# Exploring a minibinder interface on a Streptomyces immunity protein

The target was an Immunity protein 63 domain-containing protein from Streptomyces, possibly a single domain of a longer chain. The starting binder had 63 residues and three helices.

Target sequence: MTITLEGVYAAVRSMLSGVEGLDGADVVGDGPPDAGYPHAEVHDGAVHWVVLERNKEVERRTTGDLDEFLYWAALHTTRDAASRWELDHRGLLPGCSDTRVGWLARQVQLLGLVRPEWADRFRAQIPQQCPGVHLQDVDAYPVGGRS

Starting binder: MTIKEKAKEIIEEFLEEYPEYNVTVEELILTDEDVQAVYNMAQMTSSKNRYLRILIEYVKRKR

This is the structural model for those sequences.
Amino acid sequence: MTITLEGVYAAVRSMLSGVEGLDGADVVGDGPPDAGYPHAEVHDGAVHWVVLERNKEVERRTTGDLDEFLYWAALHTTRDAASRWELDHRGLLPGCSDTRVGWLARQVQLLGLVRPEWADRFRAQIPQQCPGVHLQDVDAYPVGGRS
Amino acid sequence: MTIKEKAKEIIEEFLEEYPEYNVTVEELILTDEDVQAVYNMAQMTSSKNRYLRILIEYVKRKR
Repeated sequence: MTITLEGVYAAVRSMLSGVEGLDGADVVGDGPPDAGYPHAEVHDGAVHWVVLERNKEVERRTTGDLDEFLYWAALHTTRDAASRWELDHRGLLPGCSDTRVGWLARQVQLLGLVRPEWADRFRAQIPQQCPGVHLQDVDAYPVGGRS
Repeated sequence: MTIKEKAKEIIEEFLEEYPEYNVTVEELILTDEDVQAVYNMAQMTSSKNRYLRILIEYVKRKR
């Protein structure tokens, strides 16, 4: 199967279509190819995740595995949605002083609606990526029902 | 340098580069939670400017 840019974006949109809680969140390729918005590039059968800021490349990730790129896309959109959600849902867990927990918990929930194994994968990486965060707080943070 | 000072510096550098947003540091940092959120997001993403843009959008909607 030949990977094409249009095929990549179609796969992303199909994956995220109809997932509650993601309405209005940024999707890779929907924003400008600058200003911190990610976009895709396809070269020699590999897909690149690219972020520019003021015409300078600040991030590039490359994969030959479309499923891995889709994981990155899900991470981006769920983080955008979770960050927006957190601004209106602070301080919901008594005894938790770590401000990171709200959007991490929401992101885990939203990833679970996309693919449960990706939520598990993301959650497992939190201690390494966010030193000092307690997973029991992430699990306990009120994210509501299946929104 | 404290977390509050680092968060303020992050915002000041952004607003200096993008004065067209026409917001102040004080409008973006109202609570200790805002300070912590800015600092933590800057540590977690290569594109901290995306978070600041989300925050500015949020603050302007509340005006």

The site on the target combined helices bearing H76 to D88, R100 and W103, strands bearing V51, E53 and E59, and loops that included D34 to P38, R54, R90, T99 and C130. The binder met it mainly through its second and third helices and nearby loops.

All structures and binding outcomes described here came from computational prediction, not from measurement. Each variant was built on and compared with the baseline, the best design up to that point.

## Y18D/L55K/K62S

Binder Y18, in a loop, hydrogen-bonded to target E53 and rested against target R54. On helix 3, L55 and K62 only grazed target L87 and D88, respectively.

Predicted affinity was far lower. The variant could not be placed reliably on the target, so no new contacts could be read. Putting an aspartate near target E53 may have been costly, but any of the substitutions could have contributed.

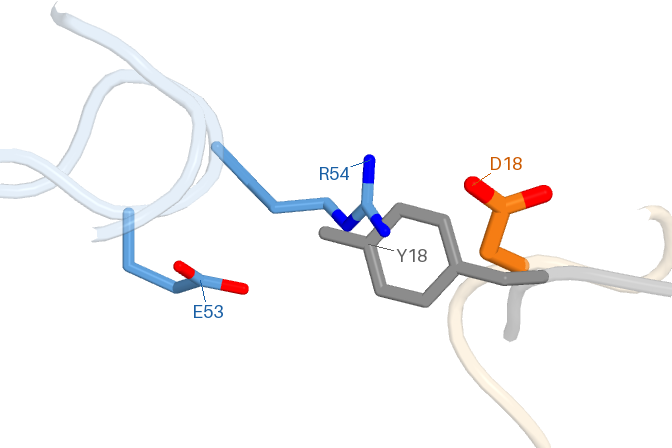
Binder Y18D near target E53 and R54, with the old side chain in gray, the new one in orange and target residues in blue. Each close-up shows one of several predicted models, with close polar atoms joined by dashes; the text counts only contacts that most of the models share.

## M44I

Binder M44, on helix 2, lay against target W103 and C130.

The isoleucine variant was a better predicted binder and became the baseline. I44 touched the same residues, so the explanation probably lay in shape: a shorter, branched side chain has fewer conformations to give up when it settles against a nonpolar patch.

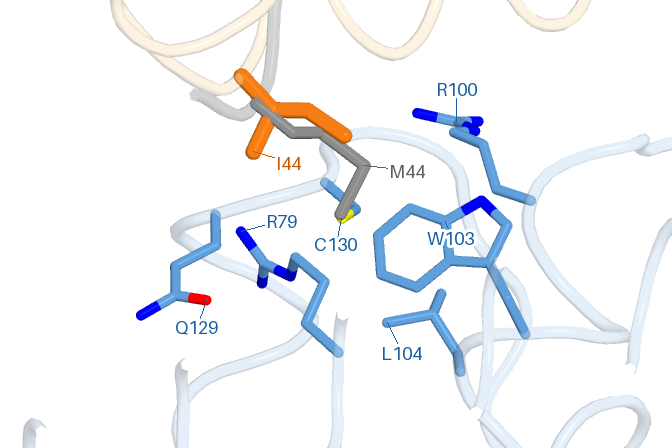
Binder M44I among target R100, W103 and C130.

## Y51F

On helix 3, binder Y51 leaned on target S83. Phenylalanine retained the ring without its hydroxyl.

Predicted affinity fell. F51 only brushed target S83, and binder Y18 lost contact with target A35. The hydroxyl may have helped seat the ring in polar surroundings, although it had shown no hydrogen bond to the target.

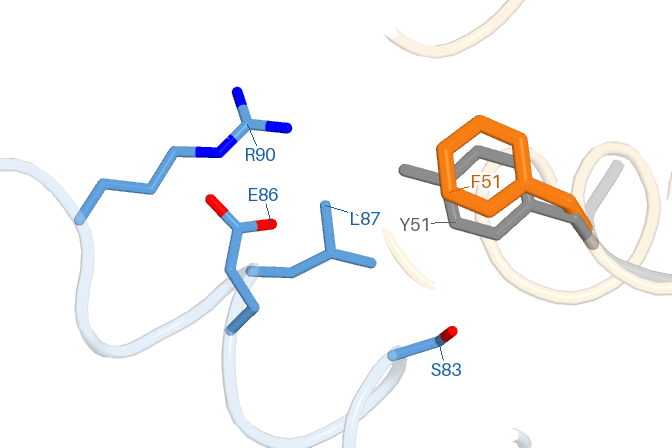
Binder Y51F beside target S83, E86 and L87.

## E17D/R50N

Binder E17, on helix 1, touched target R54 but also approached the like-charged target E53. On helix 3, R50 lay against target H76 and formed a salt bridge with target D80.

Predicted affinity was higher, and both substitutions were carried forward. D17 made a backbone hydrogen bond with target R54 and no longer sat close to target E53, while N50 made only glancing contact with target H76 and D80. Binder Y18 gained a hydrogen bond to the target A35 backbone. Reduced repulsion or easier seating of the shorter side chains may have outweighed the lost salt bridge, but their contributions could not be separated.

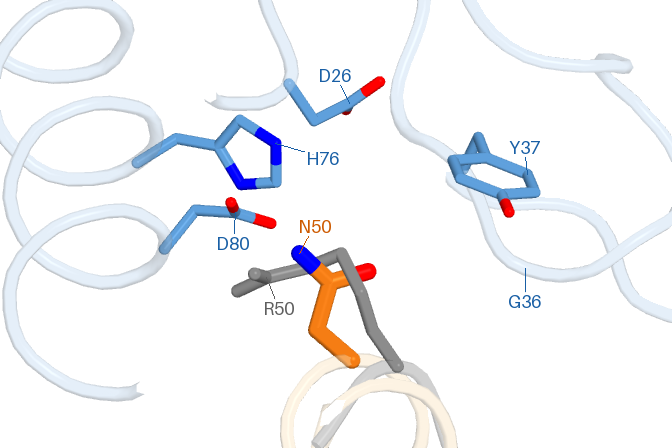
Binder R50N near target Y37, H76 and D80.

## I44M

This substitution returned methionine to binder position 44, where isoleucine sat against target W103 and C130.

The result was a much poorer predicted binder. M44 merely skimmed target R79 and W103, and the binder lost both the Y18 hydrogen bond to target A35 and the K62 salt bridge to target D88. Isoleucine had now been favored in two backgrounds, suggesting that its fit helped position the wider interface.

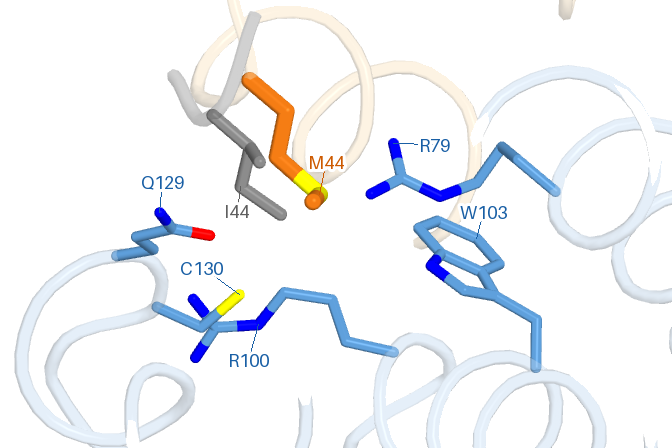
Binder I44M among target R79, W103 and C130.

## M41E/N50F

Binder M41, on helix 2, rested on target W103, and N50 lightly touched target H76 and D80.

Together the substitutions lowered predicted affinity. Both nevertheless added contacts: E41 formed a salt bridge with target R79 and a hydrogen bond to target W103, and F50 spread across target H76, R79 and D80. However, binder I44 left target W103, and Y18 lost its hydrogen bond to target A35. The new interactions may have come at the expense of more useful ones.

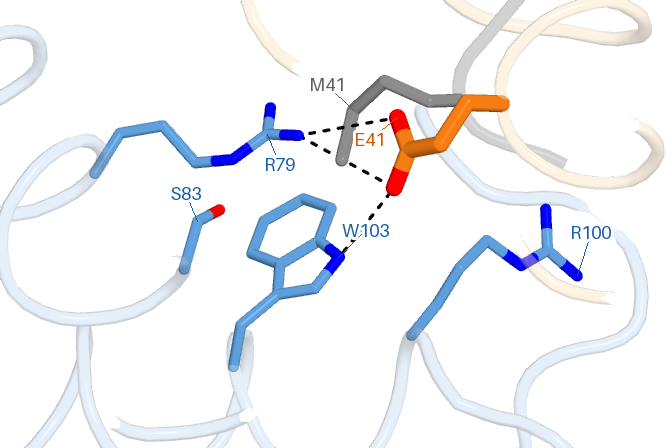
Binder M41E near target R79, S83 and W103.

## T31E/I54Q

Binder T31, in a loop, had marginal contact with target R90. On helix 3, I54 nestled against target D80, S83 and R84.

Predicted affinity was essentially unchanged, and the baseline was retained. E31 found no lasting partner, whereas Q54 hydrogen-bonded to target D80, S83 and the backbone of R84. Polar groups must shed water to form such bonds, which may explain the lack of gain. Binder I44 also lost contact with target W103.

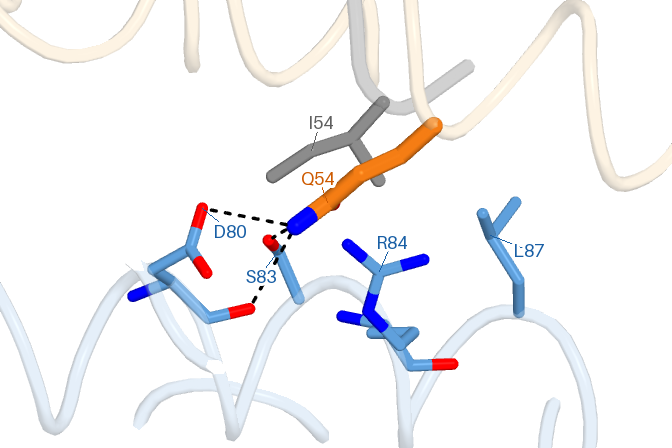
Binder I54Q against target D80, S83 and R84.

## N49Q

Binder N49, on helix 3, hydrogen-bonded to target E53. Glutamine offered the same amide on a side chain one carbon longer.

Predicted affinity dropped sharply. Q49 kept the hydrogen bond and pressed against target E53, but binder Y18 lost target A35, and Y58 lost its bond to the target L87 backbone. The extra length probably shifted the binder enough to disturb distant contacts.

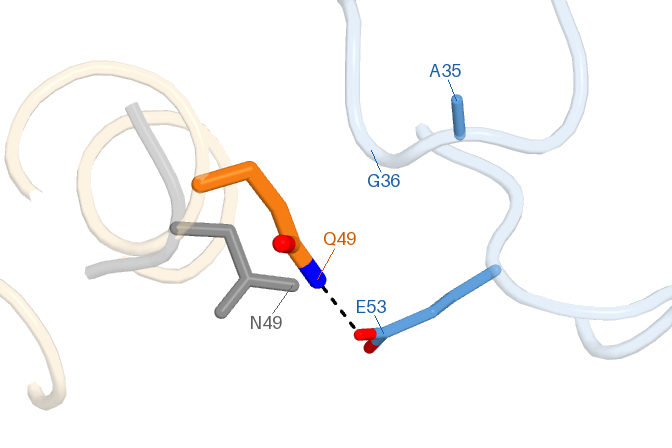
Binder N49Q beside target A35, G36 and E53.

## N50R/K62A

Binder N50 sat at the edge of contact with target H76 and D80, while K62 formed a salt bridge with target D88.

This pair gave a poorer predicted binder. R50 regained its salt bridge with target D80 and touched target Y37, but A62 had no steady partner. The hydrogen bonds from binder Y18 and Y58 to the target backbone also disappeared. Either a bulky residue at position 50 or the missing lysine could have been responsible.

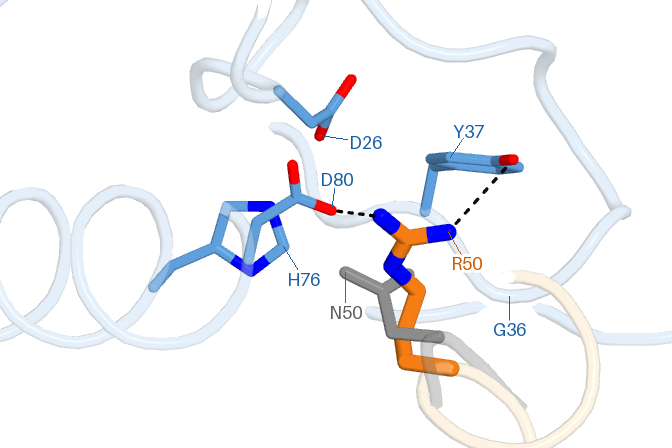
Binder N50R near target Y37, H76 and D80.

## M41Y

Tyrosine replaced binder M41, whose flexible, nonpolar side chain lay on target W103.

Predicted affinity was lower. Y41 stayed against target W103 and added hydrogen bonds to it and to target S83, while binder K62 lost its salt bridge with target D88. As with glutamate here, extra polar contacts brought no advantage, perhaps because methionine adapted more easily to the surface.

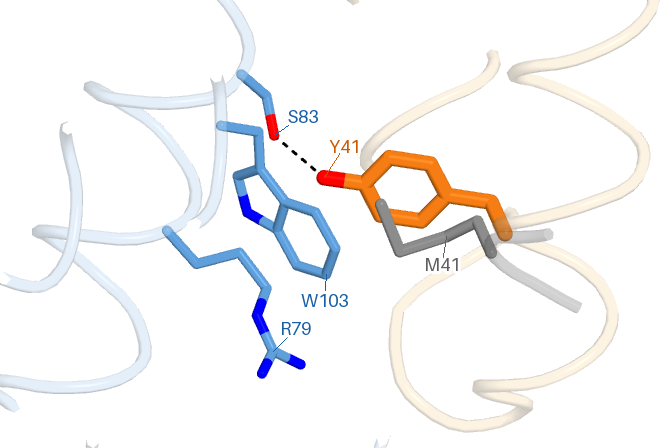
Binder M41Y beside target R79, S83 and W103.

## Y18H/Y51W/R53K

Binder Y18 lay against target A35 and hydrogen-bonded to its backbone and to target E53. Y51 contacted target S83. On helix 3, binder R53 bonded to the backbone of target A35 and G36 and rested on target Y37.

The variant was a far poorer predicted binder. H18 retained only target E53, W51 scarcely met target S83, and K53 kept target A35 and Y37 but lost G36. A weakened hold on this target loop was a plausible cause, though no substitution could be singled out.

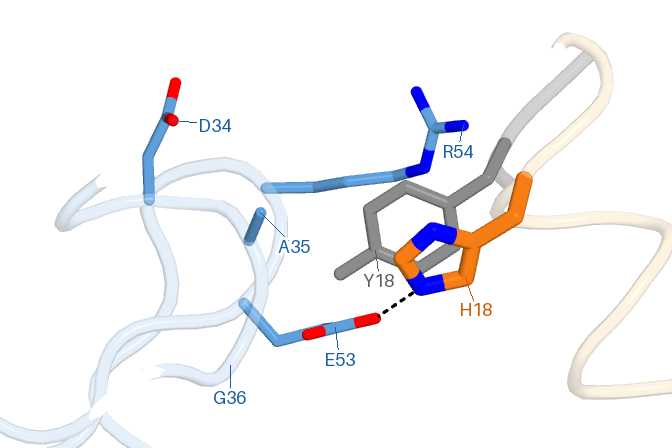
Binder Y18H near target A35, E53 and R54.

## Y18H/S47D

Binder Y18 spanned target A35 and E53, and S47, in the loop between helices 2 and 3, hydrogen-bonded to target E59.

Predicted affinity declined. H18 again held target E53 without reaching A35, and D47 formed a salt bridge with target R79 in place of the bond to E59. Histidine may have been too short to span both partners, although the new charge could also have mattered.

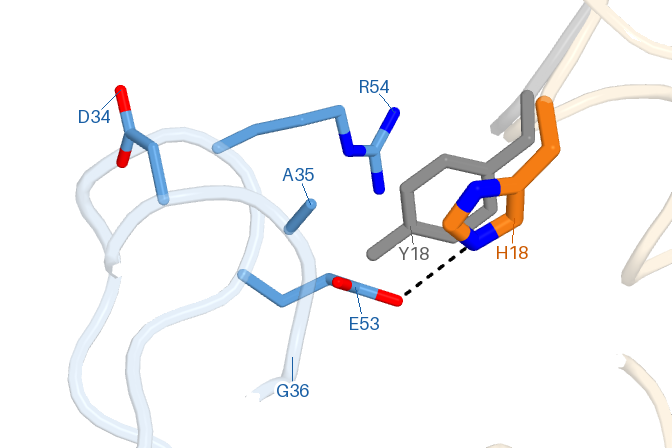
Binder Y18H beside target A35, G36 and E53.

## Y18E

Here binder Y18, with its bonds to target A35 and E53, was changed alone.

Glutamate made a poorer predicted binder. E18 hardly touched target A35 and lost target E53, even as neighboring binder D17 gained a salt bridge with target R54. This isolated the value of tyrosine, probably because a charged glutamate supplies neither its ring surface nor a hydrogen-bond donor.

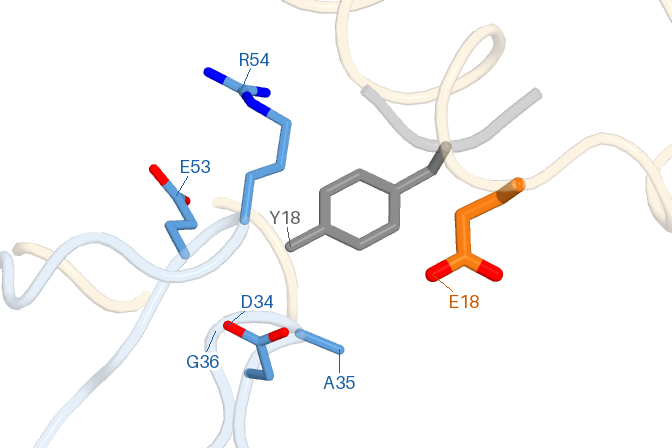
Binder Y18E near target A35, E53 and R54.

## Y51L/K62R

Binder Y51 rested against target S83, and K62 paired with target D88.

Predicted affinity was much lower. L51 contacted target R79 and W103 instead, while R62 approached the like-charged target R90. Binder Y58 also lost its hold on target D88. Altered packing and repulsion were both plausible causes, and keeping a positive charge at position 62 had not preserved the salt bridge.

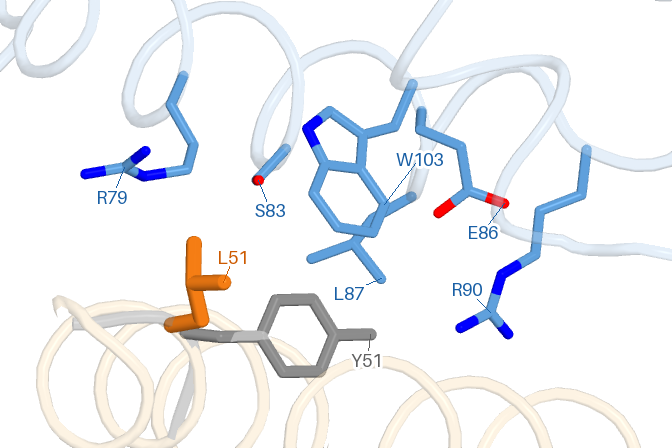
Binder Y51L among target R79, S83 and W103.

## Y18W/M41V/I44S

Binder Y18 linked target A35 and E53. M41 and I44 both covered target W103, with I44 also reaching target C130.

A large fall in predicted affinity followed. W18 lay against target A35 and R54 without tyrosine's hydrogen bonds. V41 still touched target W103, but S44 traded its nonpolar contacts for a hydrogen bond to target R100. Weakening two separate regions probably explained the loss, though the shares were unknown.

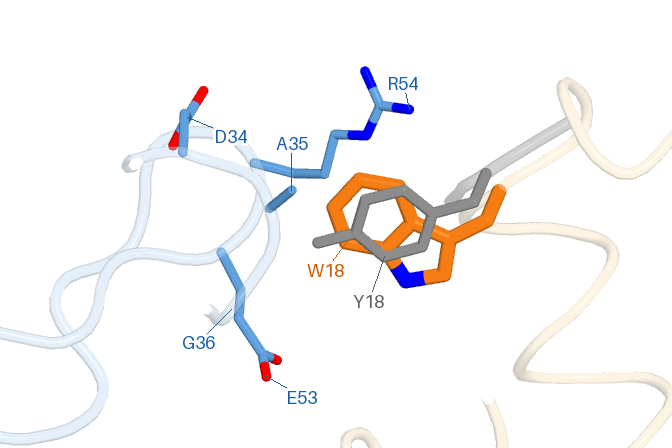
Binder Y18W beside target A35, E53 and R54.

## N40H/S46P/S47N

Binder N40, on helix 2, hydrogen-bonded to target T99 and touched target R100. In the following loop, S46 had no consistent partner and S47 bonded to target E59.

The combination was a better predicted binder and became the baseline. H40 kept contact with target R100 but lost the bond to T99. P46 settled against target E59, and N47 touched target V51 and hydrogen-bonded to the target G36 backbone. Proline may have stiffened the loop in a shape suited to these contacts, but none of the substitutions was tested alone.

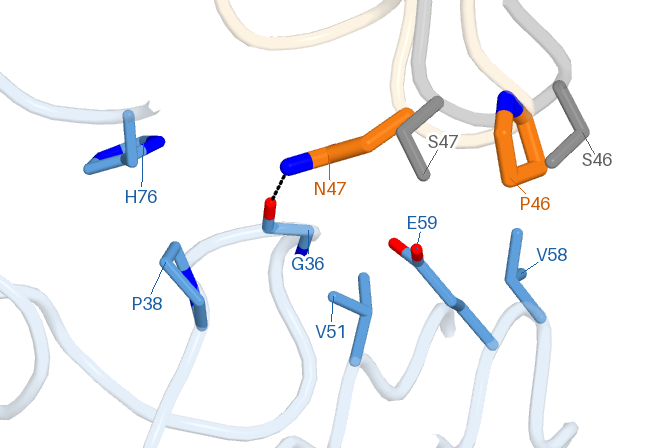
Binder S46P/S47N near target G36, V51 and E59.

## N49Q/R53Q

Binder N49 hydrogen-bonded to target E53. Binder R53 bonded to the target A35 backbone and to target Y37, against which it also lay.

Predicted affinity was far lower. Both glutamines preserved their predecessors' contacts, yet binder Y18 lost its hydrogen bonds to target A35 and E53. This resembled N49Q alone, so the longer side chain at position 49 may have been sufficient, leaving the effect of R53Q unresolved.

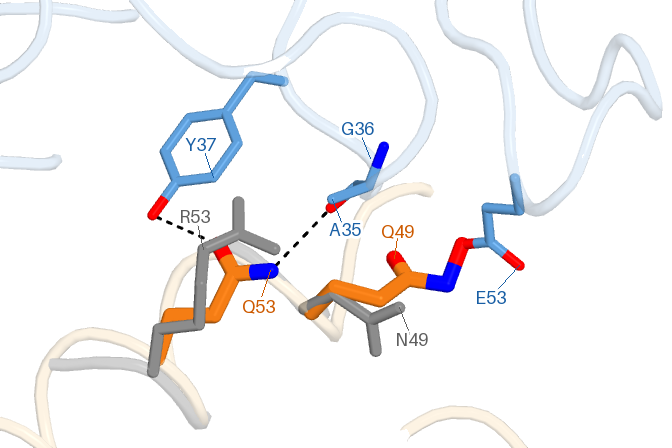
Binder N49Q/R53Q beside target A35, Y37 and E53.

## K6E

Binder K6, on helix 1, had no persistent contact with the target.

Reversing its charge left predicted affinity about the same, and the baseline stayed. E6 made no steady contact either, as would be expected of a position outside the interface.

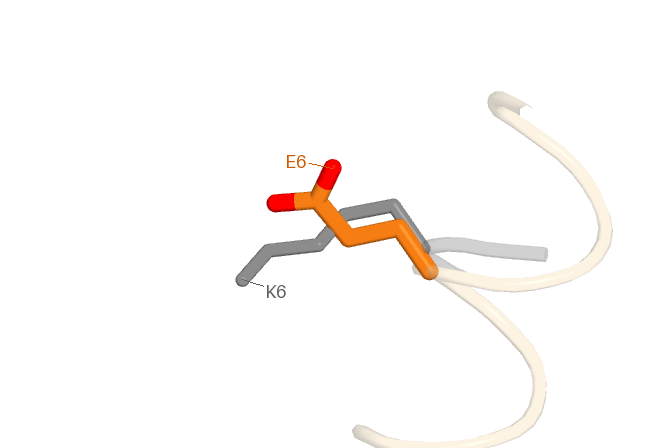
Binder K6E, with no target residue close enough to be drawn.

## The final design and what the target favors

The best design carried E17D/N40H/M44I/S46P/S47N/R50N. It was a far better predicted binder than the starting design, and its interface was modelled with confidence.

Final binder: MTIKEKAKEIIEEFLEDYPEYNVTVEELILTDEDVQAVYHMAQITPNKNNYLRILIEYVKRKR

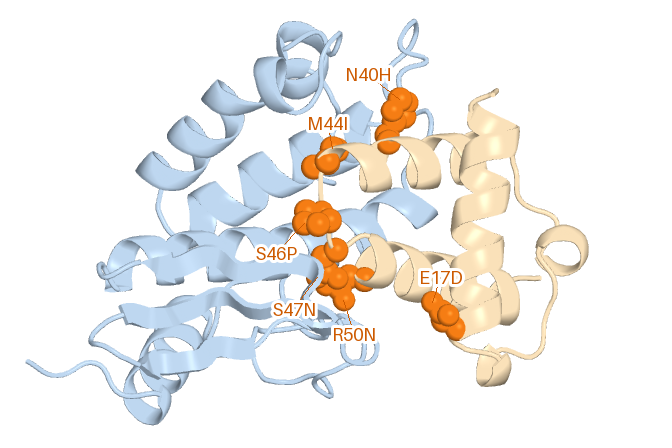
The final complex, with the target in pale blue, the binder in pale orange and side chains that differ from the start as orange spheres.

Around target W103 and C130, the predictions favored nonpolar side chains: branched isoleucine at binder position 44 and methionine at 41. Around target A35 and E53, they favored tyrosine at binder position 18, able to reach both, and the short amide of asparagine at 49. Tyrosine was also preferred at binder position 51, against target S83.

Support elsewhere was less direct. Binder D17/N50 and H40/P46/N47 were favored as groups. Binder R53 held target A35 and Y37, and K62 paired with target D88, but neither was changed alone. Binder Y58, against target L87 and D88, and E33, D34 and Q36, near target R90 and T99, contributed contacts but were never varied.

The predictions argued against lengthening binder position 49, removing the hydroxyl at 51, placing an acid at 18 or returning to methionine at 44. Added salt bridges and hydrogen bonds often accompanied lower predicted affinity when established contacts were lost. The predictions favored side chains that fitted their own patch while leaving the rest of the interface seated.